Interviewer: An arginine stands on a strand of our target, its positive charge two positions along from a glutamate. The target is a fibronectin type-III domain of human usherin, and the binder is a nanobody, numbered sequentially along its chain.

The target sequence is: NMDSPTLQVTGSESIEITWKPPRNPNGQIRSYELRRDGTIVYTGLETRYRDFTLTPGVEYSYTVTASNSQGGILSPLVKDRTSPS

The starting nanobody is: ELQLVESGGGLVQAGGSLTVSCAASGDLSRMNNVGWSRQAPGKERELVAEIINGVFTLYADTVKGRFTISRDNAKNTLYLQMNSLKPEDTAMYYCAAFLNRGRRPKSHWGQGTQVTVSG

Folding the sequences together gives this model.
């Protein structure tokens, strides 16, 4: 399985998201997909993303999917709220 | 621009089955990810099922074994077969397609179809 990403609110308009690779990957990871509120905002091989241009005081939810040639693993959802402006 | 139109929602009793469909105006096989998400009132939109790179499927744990995603490329149509429905499955169901163009994926969403499961 895969742990939820870690969120760090870095301001009123920004959240930094980090995650770990799955504990038992079934092969080499080909991509991570980070979703904010259901929409993919990042794809790639990094395990960190800085999400900017968010609305102050708003709660955002994130999940990450790790995928390889055999399939994908979805993390549990995590959420946090940007700072007030 | 790719348009997605969901259909097939409705009212169904708990334990029942329903298939929702998503007709696409363009070639879904060109998309990196196609799938279904849902949003119940007062809750976050959550991924339900997804076809990844045309070959692999992923399901949320809450629907595994009950829901099946499939695609008919000739008809440019994505399906979600929902069995053993529970009141907790009540939500607006959205079709979505994603294309990776560099570092910023492009997202296409339908308007949704309502599924209501009564106890």
């Amino acid at each position: 399985n895969m742990d939820s990403p870690t969120l760090q609110v870095t301001g009123s308009e920004s959240i930094e998201i980090t995650w770990k690779p799955p504990r038992n990957p079934n092969g080499q990871i080909r991509s991570y997909e980070l979703r904010r509120d259901g929409t993919i905002v990042y794809t790639g091989l990094e395990t960190r993303y800085r999400d900017f241009t968010l609305t102050p005081g708003v709660e955002y939810s994130y999940t990450v999917t790790a995928s390889n040639s055999q399939g994908g693993i979805l993390s549990p959802l995590v959420k946090d709220r940007t700072s007030p402006s | 621009e790719l348009q997605l139109v969901e259909s097939g929602g409705g009212l169904v009793q708990a334990g029942g089955s329903l298939t929702v469909s998503c007709a696409a105006s363009g070639d879904l096989s060109r998309m990196n990810n196609v799938g279904w998400s849902r949003q119940a009132p007062g809750k976050e939109r959550e991924l339900v099922a997804e076809i990844i790179n045309g070959v692999f499927t992923l399901y949320a744990d809450t629907v595994k074994g009950r829901f099946t995603i499939s695609r008919d490329n000739a008809k440019n149509t994505l399906y979600l077969q929902m069995n053993s429905l529970k009141p907790e499955d009540t939500a607006m169901y959205y079709c979505a397609a994603f294309l990776n163009r560099g570092r910023r994926p492009k997202s296409h969403w339908g308007q949704g179809t309502q599924v209501t499961v009564s106890g």

What kind of evidence do we have?

Designer: Every structure and outcome here is computed, and none is measured in a laboratory. At the outset, the model cannot place the nanobody reliably on the target.

Interviewer: The first step changes the binder's asparagine 53 to arginine and phenylalanine 98 to tyrosine. What happens?

Designer: Predicted binding is stronger, and both edits are kept. A defined pose appears, with Arg53 in CDR2 hydrogen bonding to target Ser67. In CDR3, Tyr98 rests against target Ile40 and hydrogen bonds to target Thr43. Since the edits come together, neither can take the credit alone.

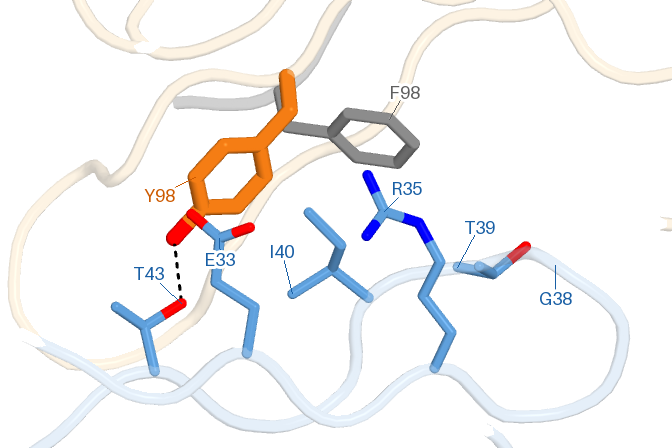
Phenylalanine 98 to tyrosine, with the old side chain gray, the new one orange, and target residues including Ile40 and Thr43 blue. The close-ups each come from a single predicted structure, whose polar contacts are dashed; the text counts only contacts that most of the models share.

Interviewer: Building on that, what about proline 105 to leucine?

Designer: The prediction is essentially unchanged, so proline stays. This CDR3 position trades packing on target Val41 for Ile40. Elsewhere, binder Tyr98 moves its hydrogen bond from target Thr43 to the Ile40 backbone, and some packing on target Ile73 and Leu74 disappears. The gains and losses may simply cancel.

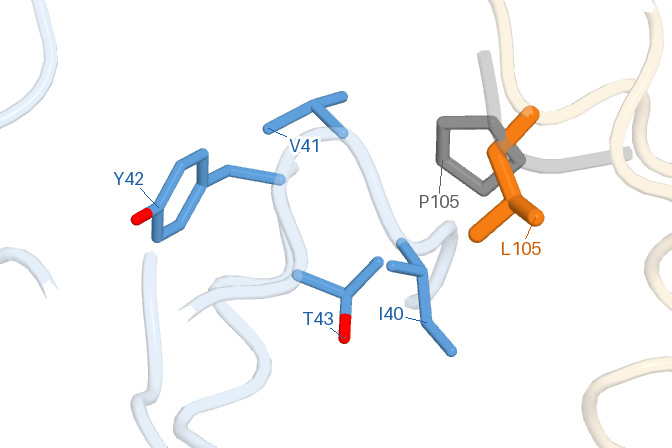
Proline 105 to leucine, beside target Ile40, Val41, Tyr42 and Thr43.

Interviewer: And proline 105 to phenylalanine?

Designer: That is expected to be a weaker binder, and it is dropped. Proline lies against target Val41, whereas the variant has no dependable pose. Since leucine is tolerated, the aromatic ring may be too bulky for this spot.

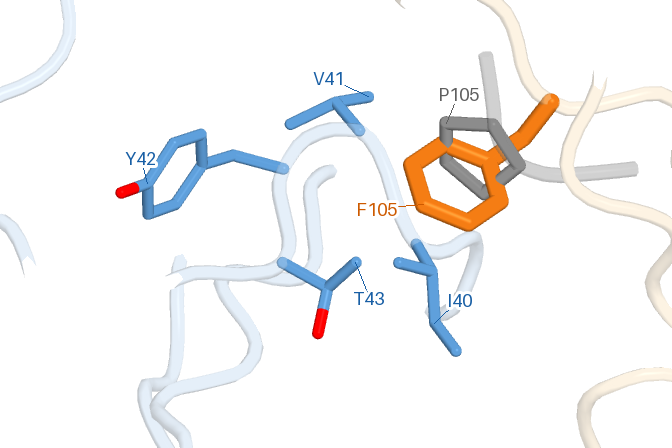
Proline 105 to phenylalanine, with target Ile40 through Tyr42 and Thr43.

Interviewer: What does serine 107 to threonine do?

Designer: It comes out level, and serine remains. Either side chain at this CDR3 position only grazes target Thr39 and Ile40, so the added methyl group seems to find little to do.

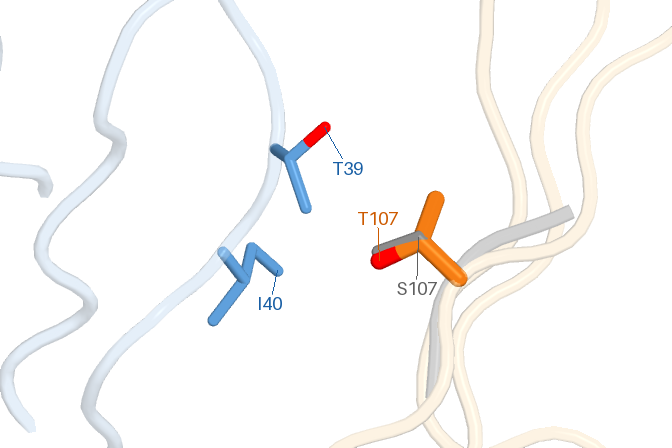
Serine 107 to threonine, near target Thr39 and Ile40.

Interviewer: The next step pairs arginine 53 to asparagine with serine 107 to alanine. How does it fare?

Designer: The calculation has no real preference, so neither edit is adopted. Binder residue 53 loses its hydrogen bond to target Ser67, and Ala107 just brushes target Thr39. Binder Tyr98 also loses its hydrogen bond, but binder Arg103 gains packing on target Tyr42, a backbone hydrogen bond with Thr43 and a salt bridge with Glu46. Those contacts may compensate, leaving the value of Arg53 uncertain.

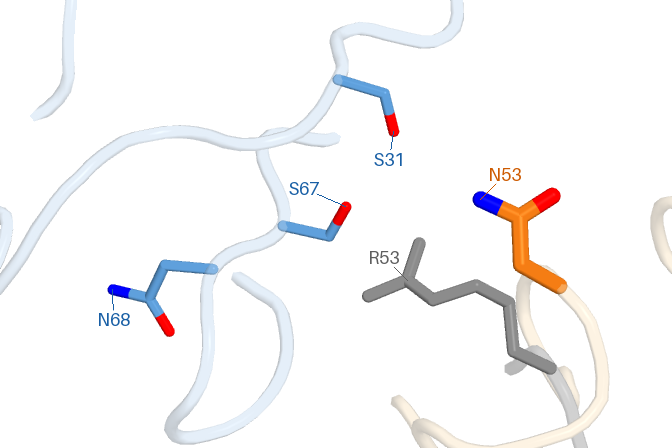
Arginine 53 to asparagine, with target Ser31, Ser67 and Asn68.

Interviewer: What about phenylalanine 56 to alanine?

Designer: It comes out ahead in the prediction and joins the best design so far. The CDR2 phenylalanine spreads across target Ser69, Gln70 and Gly71, while alanine meets only Gly71. Next door, binder Val55 now packs against target Ser67 and Asn68, although binder Leu58 loses target Ile73. My inference is that a small side chain lets the loop settle better against this polar turn.

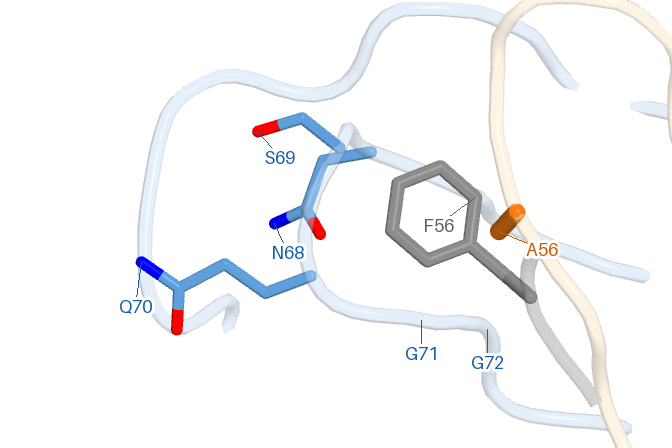
Phenylalanine 56 to alanine, by target residues including Ser69, Gln70 and Gly71.

Interviewer: How does tyrosine 98 to isoleucine compare?

Designer: Predicted binding is much weaker, so tyrosine stays. Isoleucine keeps the contact with target Ile40 but loses Thr43, while binder Pro105 gains contact with Ile40. A side chain that branches next to the backbone may fit poorly here, but the contacts alone don't explain so large a drop.

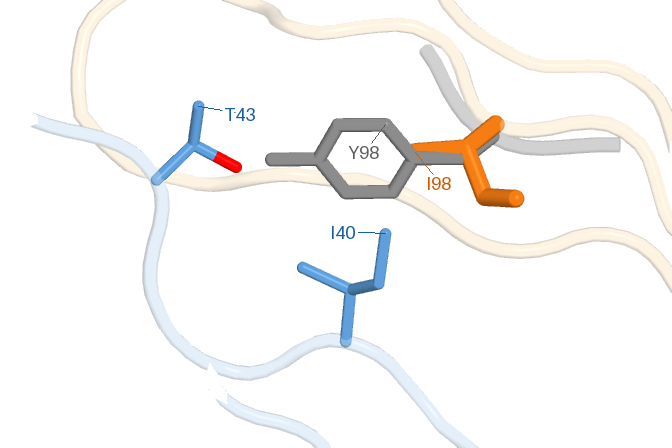
Tyrosine 98 to isoleucine, with target Ile40 and Thr43.

Interviewer: Now take valine 55 to threonine together with leucine 58 to histidine.

Designer: The pair is strongly disfavored by the calculation and is discarded. Before the edits, binder Val55 lies against target Ser67 and Asn68, and binder Leu58 against target Thr65 and Gly72. Afterward, the model finds no convincing placement. Both edits make nonpolar CDR2 side chains more polar, which could spoil that packing, though their effects can't be separated.

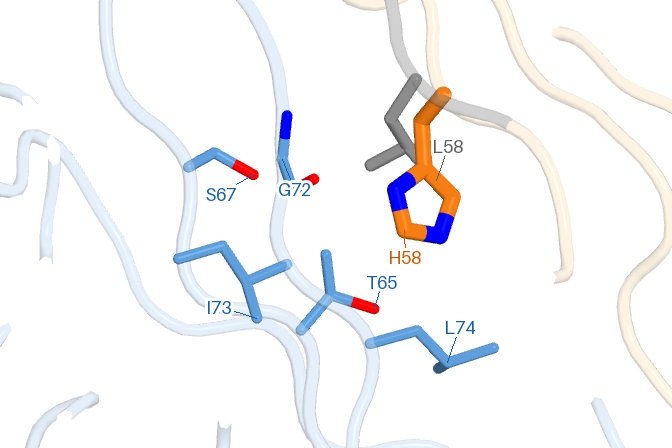
Leucine 58 to histidine, among target Thr65, Ser67, Gly72, Ile73 and Leu74.

Interviewer: What follows from glutamate 50 to tyrosine with threonine 57 to serine?

Designer: That variant falls far behind in the prediction, and neither edit is kept. Binder Glu50, in CDR2, forms a salt bridge with target Arg35, the arginine you began with, despite lying near the negative target Glu33. Binder Thr57 only skims target Gly71. With both changed, the pose becomes uncertain. I suspect the missing salt bridge, but this step doesn't isolate it.

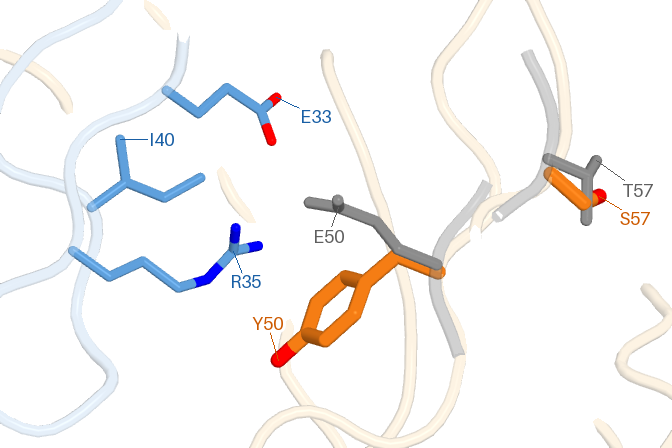
Glutamate 50 to tyrosine and threonine 57 to serine, laid onto the earlier design's pose, with target Glu33, Arg35 and Ile40.

Interviewer: And tyrosine 98 to glutamine, combined with serine 107 to methionine?

Designer: Predicted binding is weaker, so the best design so far stands. Binder Gln98 holds on to target Ile40 but not Thr43, while Met107 packs against target Thr39 and Ile40, which serine scarcely reaches. Added contact is evidently no guarantee of improvement, and either edit could be responsible.

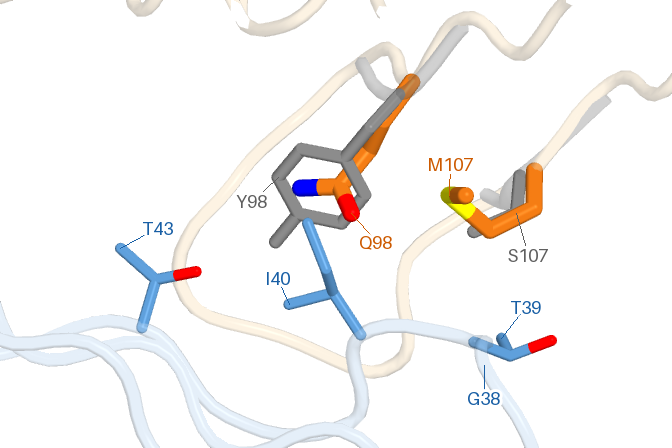
Tyrosine 98 to glutamine and serine 107 to methionine, with target Gly38, Thr39, Ile40 and Thr43.

Interviewer: What about glutamate 50 to glutamine, by itself?

Designer: This is expected to be a far weaker binder, and glutamate is retained. Glutamine has nearly the same shape but no charge, so it cannot form the salt bridge to target Arg35, and the model no longer settles on a pose. That suggests the attraction to Arg35 outweighs any repulsion from target Glu33.

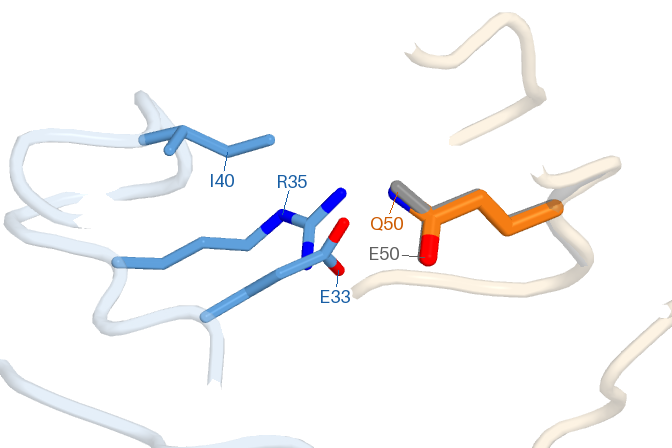
Glutamate 50 to glutamine, overlaid on the earlier design's pose, with target Glu33, Arg35 and Ile40.

Interviewer: How does tyrosine 98 to serine turn out?

Designer: It is favored by the calculation and carried forward. Tyrosine packs against target Ile40 and Thr43, whereas serine hardly reaches Ile40, and binder Asn33 loses a hydrogen bond to target Glu33. However, binder Pro105 now covers target Ile40 and Tyr42 as well as Val41. Serine may leave room for CDR3 to lie along that strand. The larger isoleucine and glutamine do not bring the proline onto Tyr42.

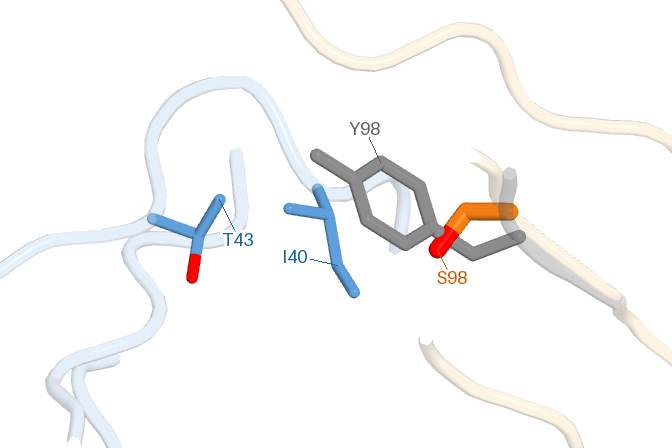
Tyrosine 98 to serine, with target Ile40 and Thr43.

Interviewer: From there, what does proline 105 to glycine do?

Designer: Predicted binding is much weaker, and proline keeps its place. Its packing across target Ile40, Val41 and Tyr42 shrinks to a glancing touch on Ile40, although binder Asn33 regains its hydrogen bond to target Glu33. Glycine offers this hydrophobic stretch no side chain, and it probably loosens the loop too.

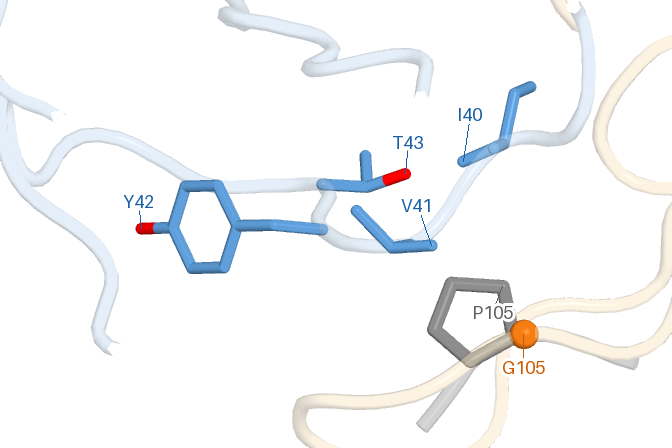
Proline 105 to glycine, beside target Ile40, Val41, Tyr42 and Thr43.

Interviewer: What happens with isoleucine 52 to tyrosine?

Designer: It comes out behind in the prediction and is set aside. The CDR2 isoleucine only lightly meets target Glu33 and Ser67. Tyrosine packs against target Ser31 and Ser67, and binder Thr57 gains a backbone hydrogen bond with target Gly72, but binder Val55 loses Ser67. The ring may be displacing its neighbor from a better arrangement.

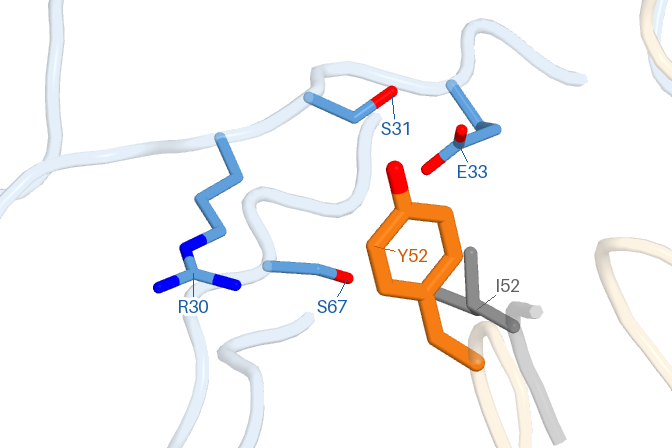
Isoleucine 52 to tyrosine, with target Arg30, Ser31, Glu33 and Ser67.

Interviewer: And in the binder's CDR1, asparagine 33 to isoleucine?

Designer: Predicted binding is about the same, so asparagine stays. The position shifts its packing from target Ile40 to target Glu33. CDR2 also rearranges, gaining contact with target Gln70 and Ile73, while binder Ile52 takes over from Val55 against target Ser67. It looks like an even exchange.

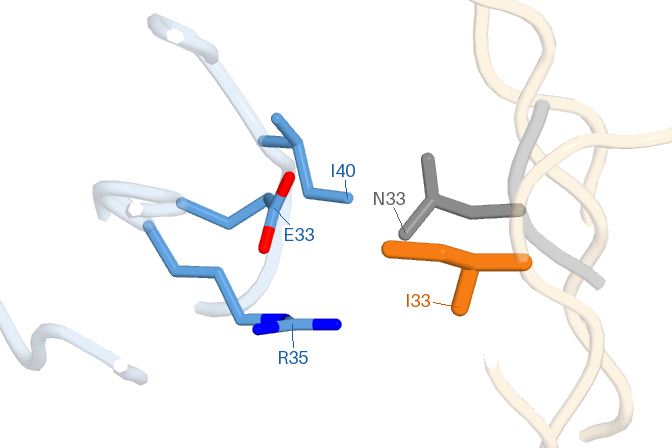
Asparagine 33 to isoleucine, near target Glu33, Arg35 and Ile40.

Interviewer: How about leucine 58 to serine?

Designer: The calculation strongly disfavors it, and leucine remains. Leucine rests on target Thr65 and Gly72, and with serine no trustworthy pose emerges. A glycine leaves its backbone exposed, and a sizable nonpolar side chain probably covers that surface as serine cannot. This also fits the earlier pair containing the more polar histidine.

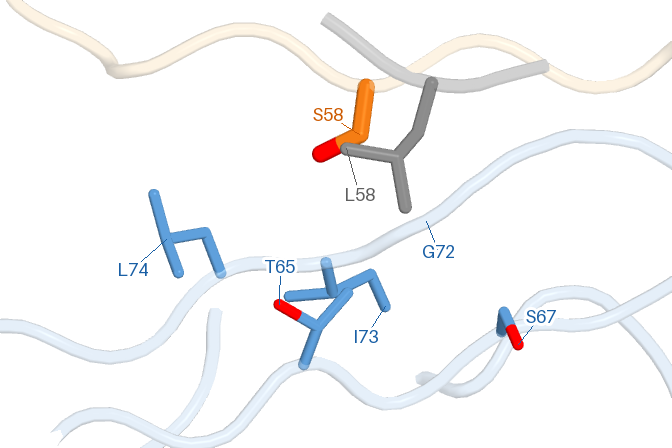
Leucine 58 to serine, among target Thr65, Ser67, Gly72, Ile73 and Leu74.

Interviewer: What does alanine 56 to phenylalanine give?

Designer: It lands far behind in the prediction, so alanine is kept. Where alanine meets only target Gly71, the ring again spans Ser69, Gln70 and Gly71. Binder Leu58 recovers target Ile73, and binder Val55 loses target Ser67. This largely mirrors the earlier step at this position, supporting the idea that bulk here hinders the loop's fit.

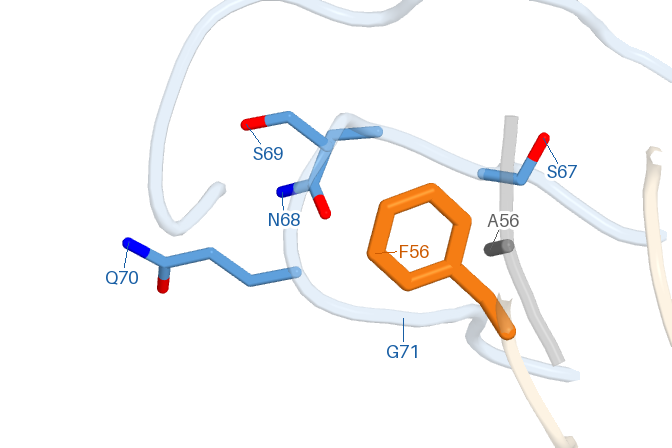
Alanine 56 to phenylalanine, with target Ser67, Asn68, Ser69, Gln70 and Gly71.

Interviewer: And threonine 57 to asparagine?

Designer: The result is expected to be a weaker binder, so threonine stays. Both side chains make only faint contact with target Gly71. Binder Ala56 slides from target Gly71 to Gln70, while binder Asn33 gains a hydrogen bond to target Glu33 and binder Glu44 packs against target Ser61. These contacts don't clearly account for the loss.

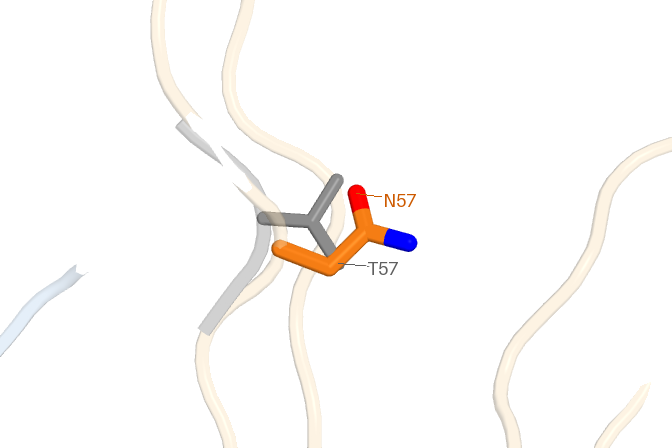
Threonine 57 to asparagine, with no target residue close enough to be drawn.

Interviewer: Which design is best overall?

Designer: It carries asparagine 53 to arginine, phenylalanine 56 to alanine and phenylalanine 98 to serine, the last by way of tyrosine. Its predicted binding is far stronger than the starting design's, with moderate confidence in the modelled interface.

Its sequence is: ELQLVESGGGLVQAGGSLTVSCAASGDLSRMNNVGWSRQAPGKERELVAEIIRGVATLYADTVKGRFTISRDNAKNTLYLQMNSLKPEDTAMYYCAASLNRGRRPKSHWGQGTQVTVSG

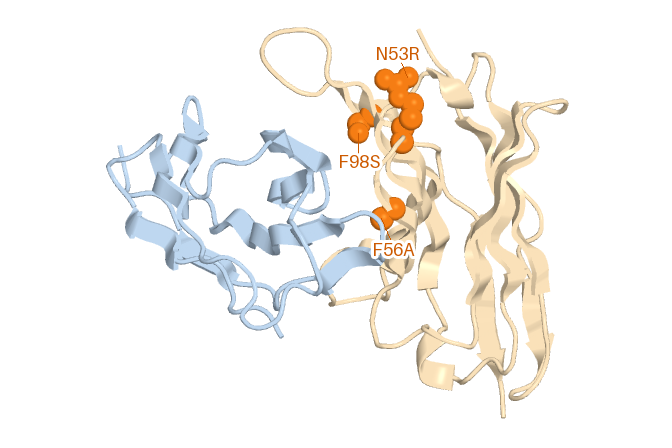
The whole final complex, with the target pale blue, the binder pale orange, and side chains that differ from the start as orange spheres.

Interviewer: So what does this target want from a binder?

Designer: The predictions favor three anchors: a negative charge at binder position 50 facing target Arg35, a nonpolar leucine at 58 over target Thr65 and Gly72, and a compact proline at 105 along target Ile40, Val41 and Tyr42. Leucine is tolerated at 105 in an earlier design. Binder Val55 adds packing on target Ser67 and Asn68, though it is never edited alone. Framework residues also take part in the model, untested by any edit: Glu44 forms a salt bridge with target Lys79, Leu47 lies against target Arg35, and Trp109 meets target Gly38 and Thr39.

Around those anchors, the calculation prefers small side chains, alanine at binder position 56 and serine at 98, apparently because they let nearby residues fit. It disfavors removing the charge at 50, putting serine at 58, using glycine or phenylalanine at 105, and placing isoleucine at 98, asparagine at 57 or aromatic rings at 52 and 56, even when those rings touch more of the target.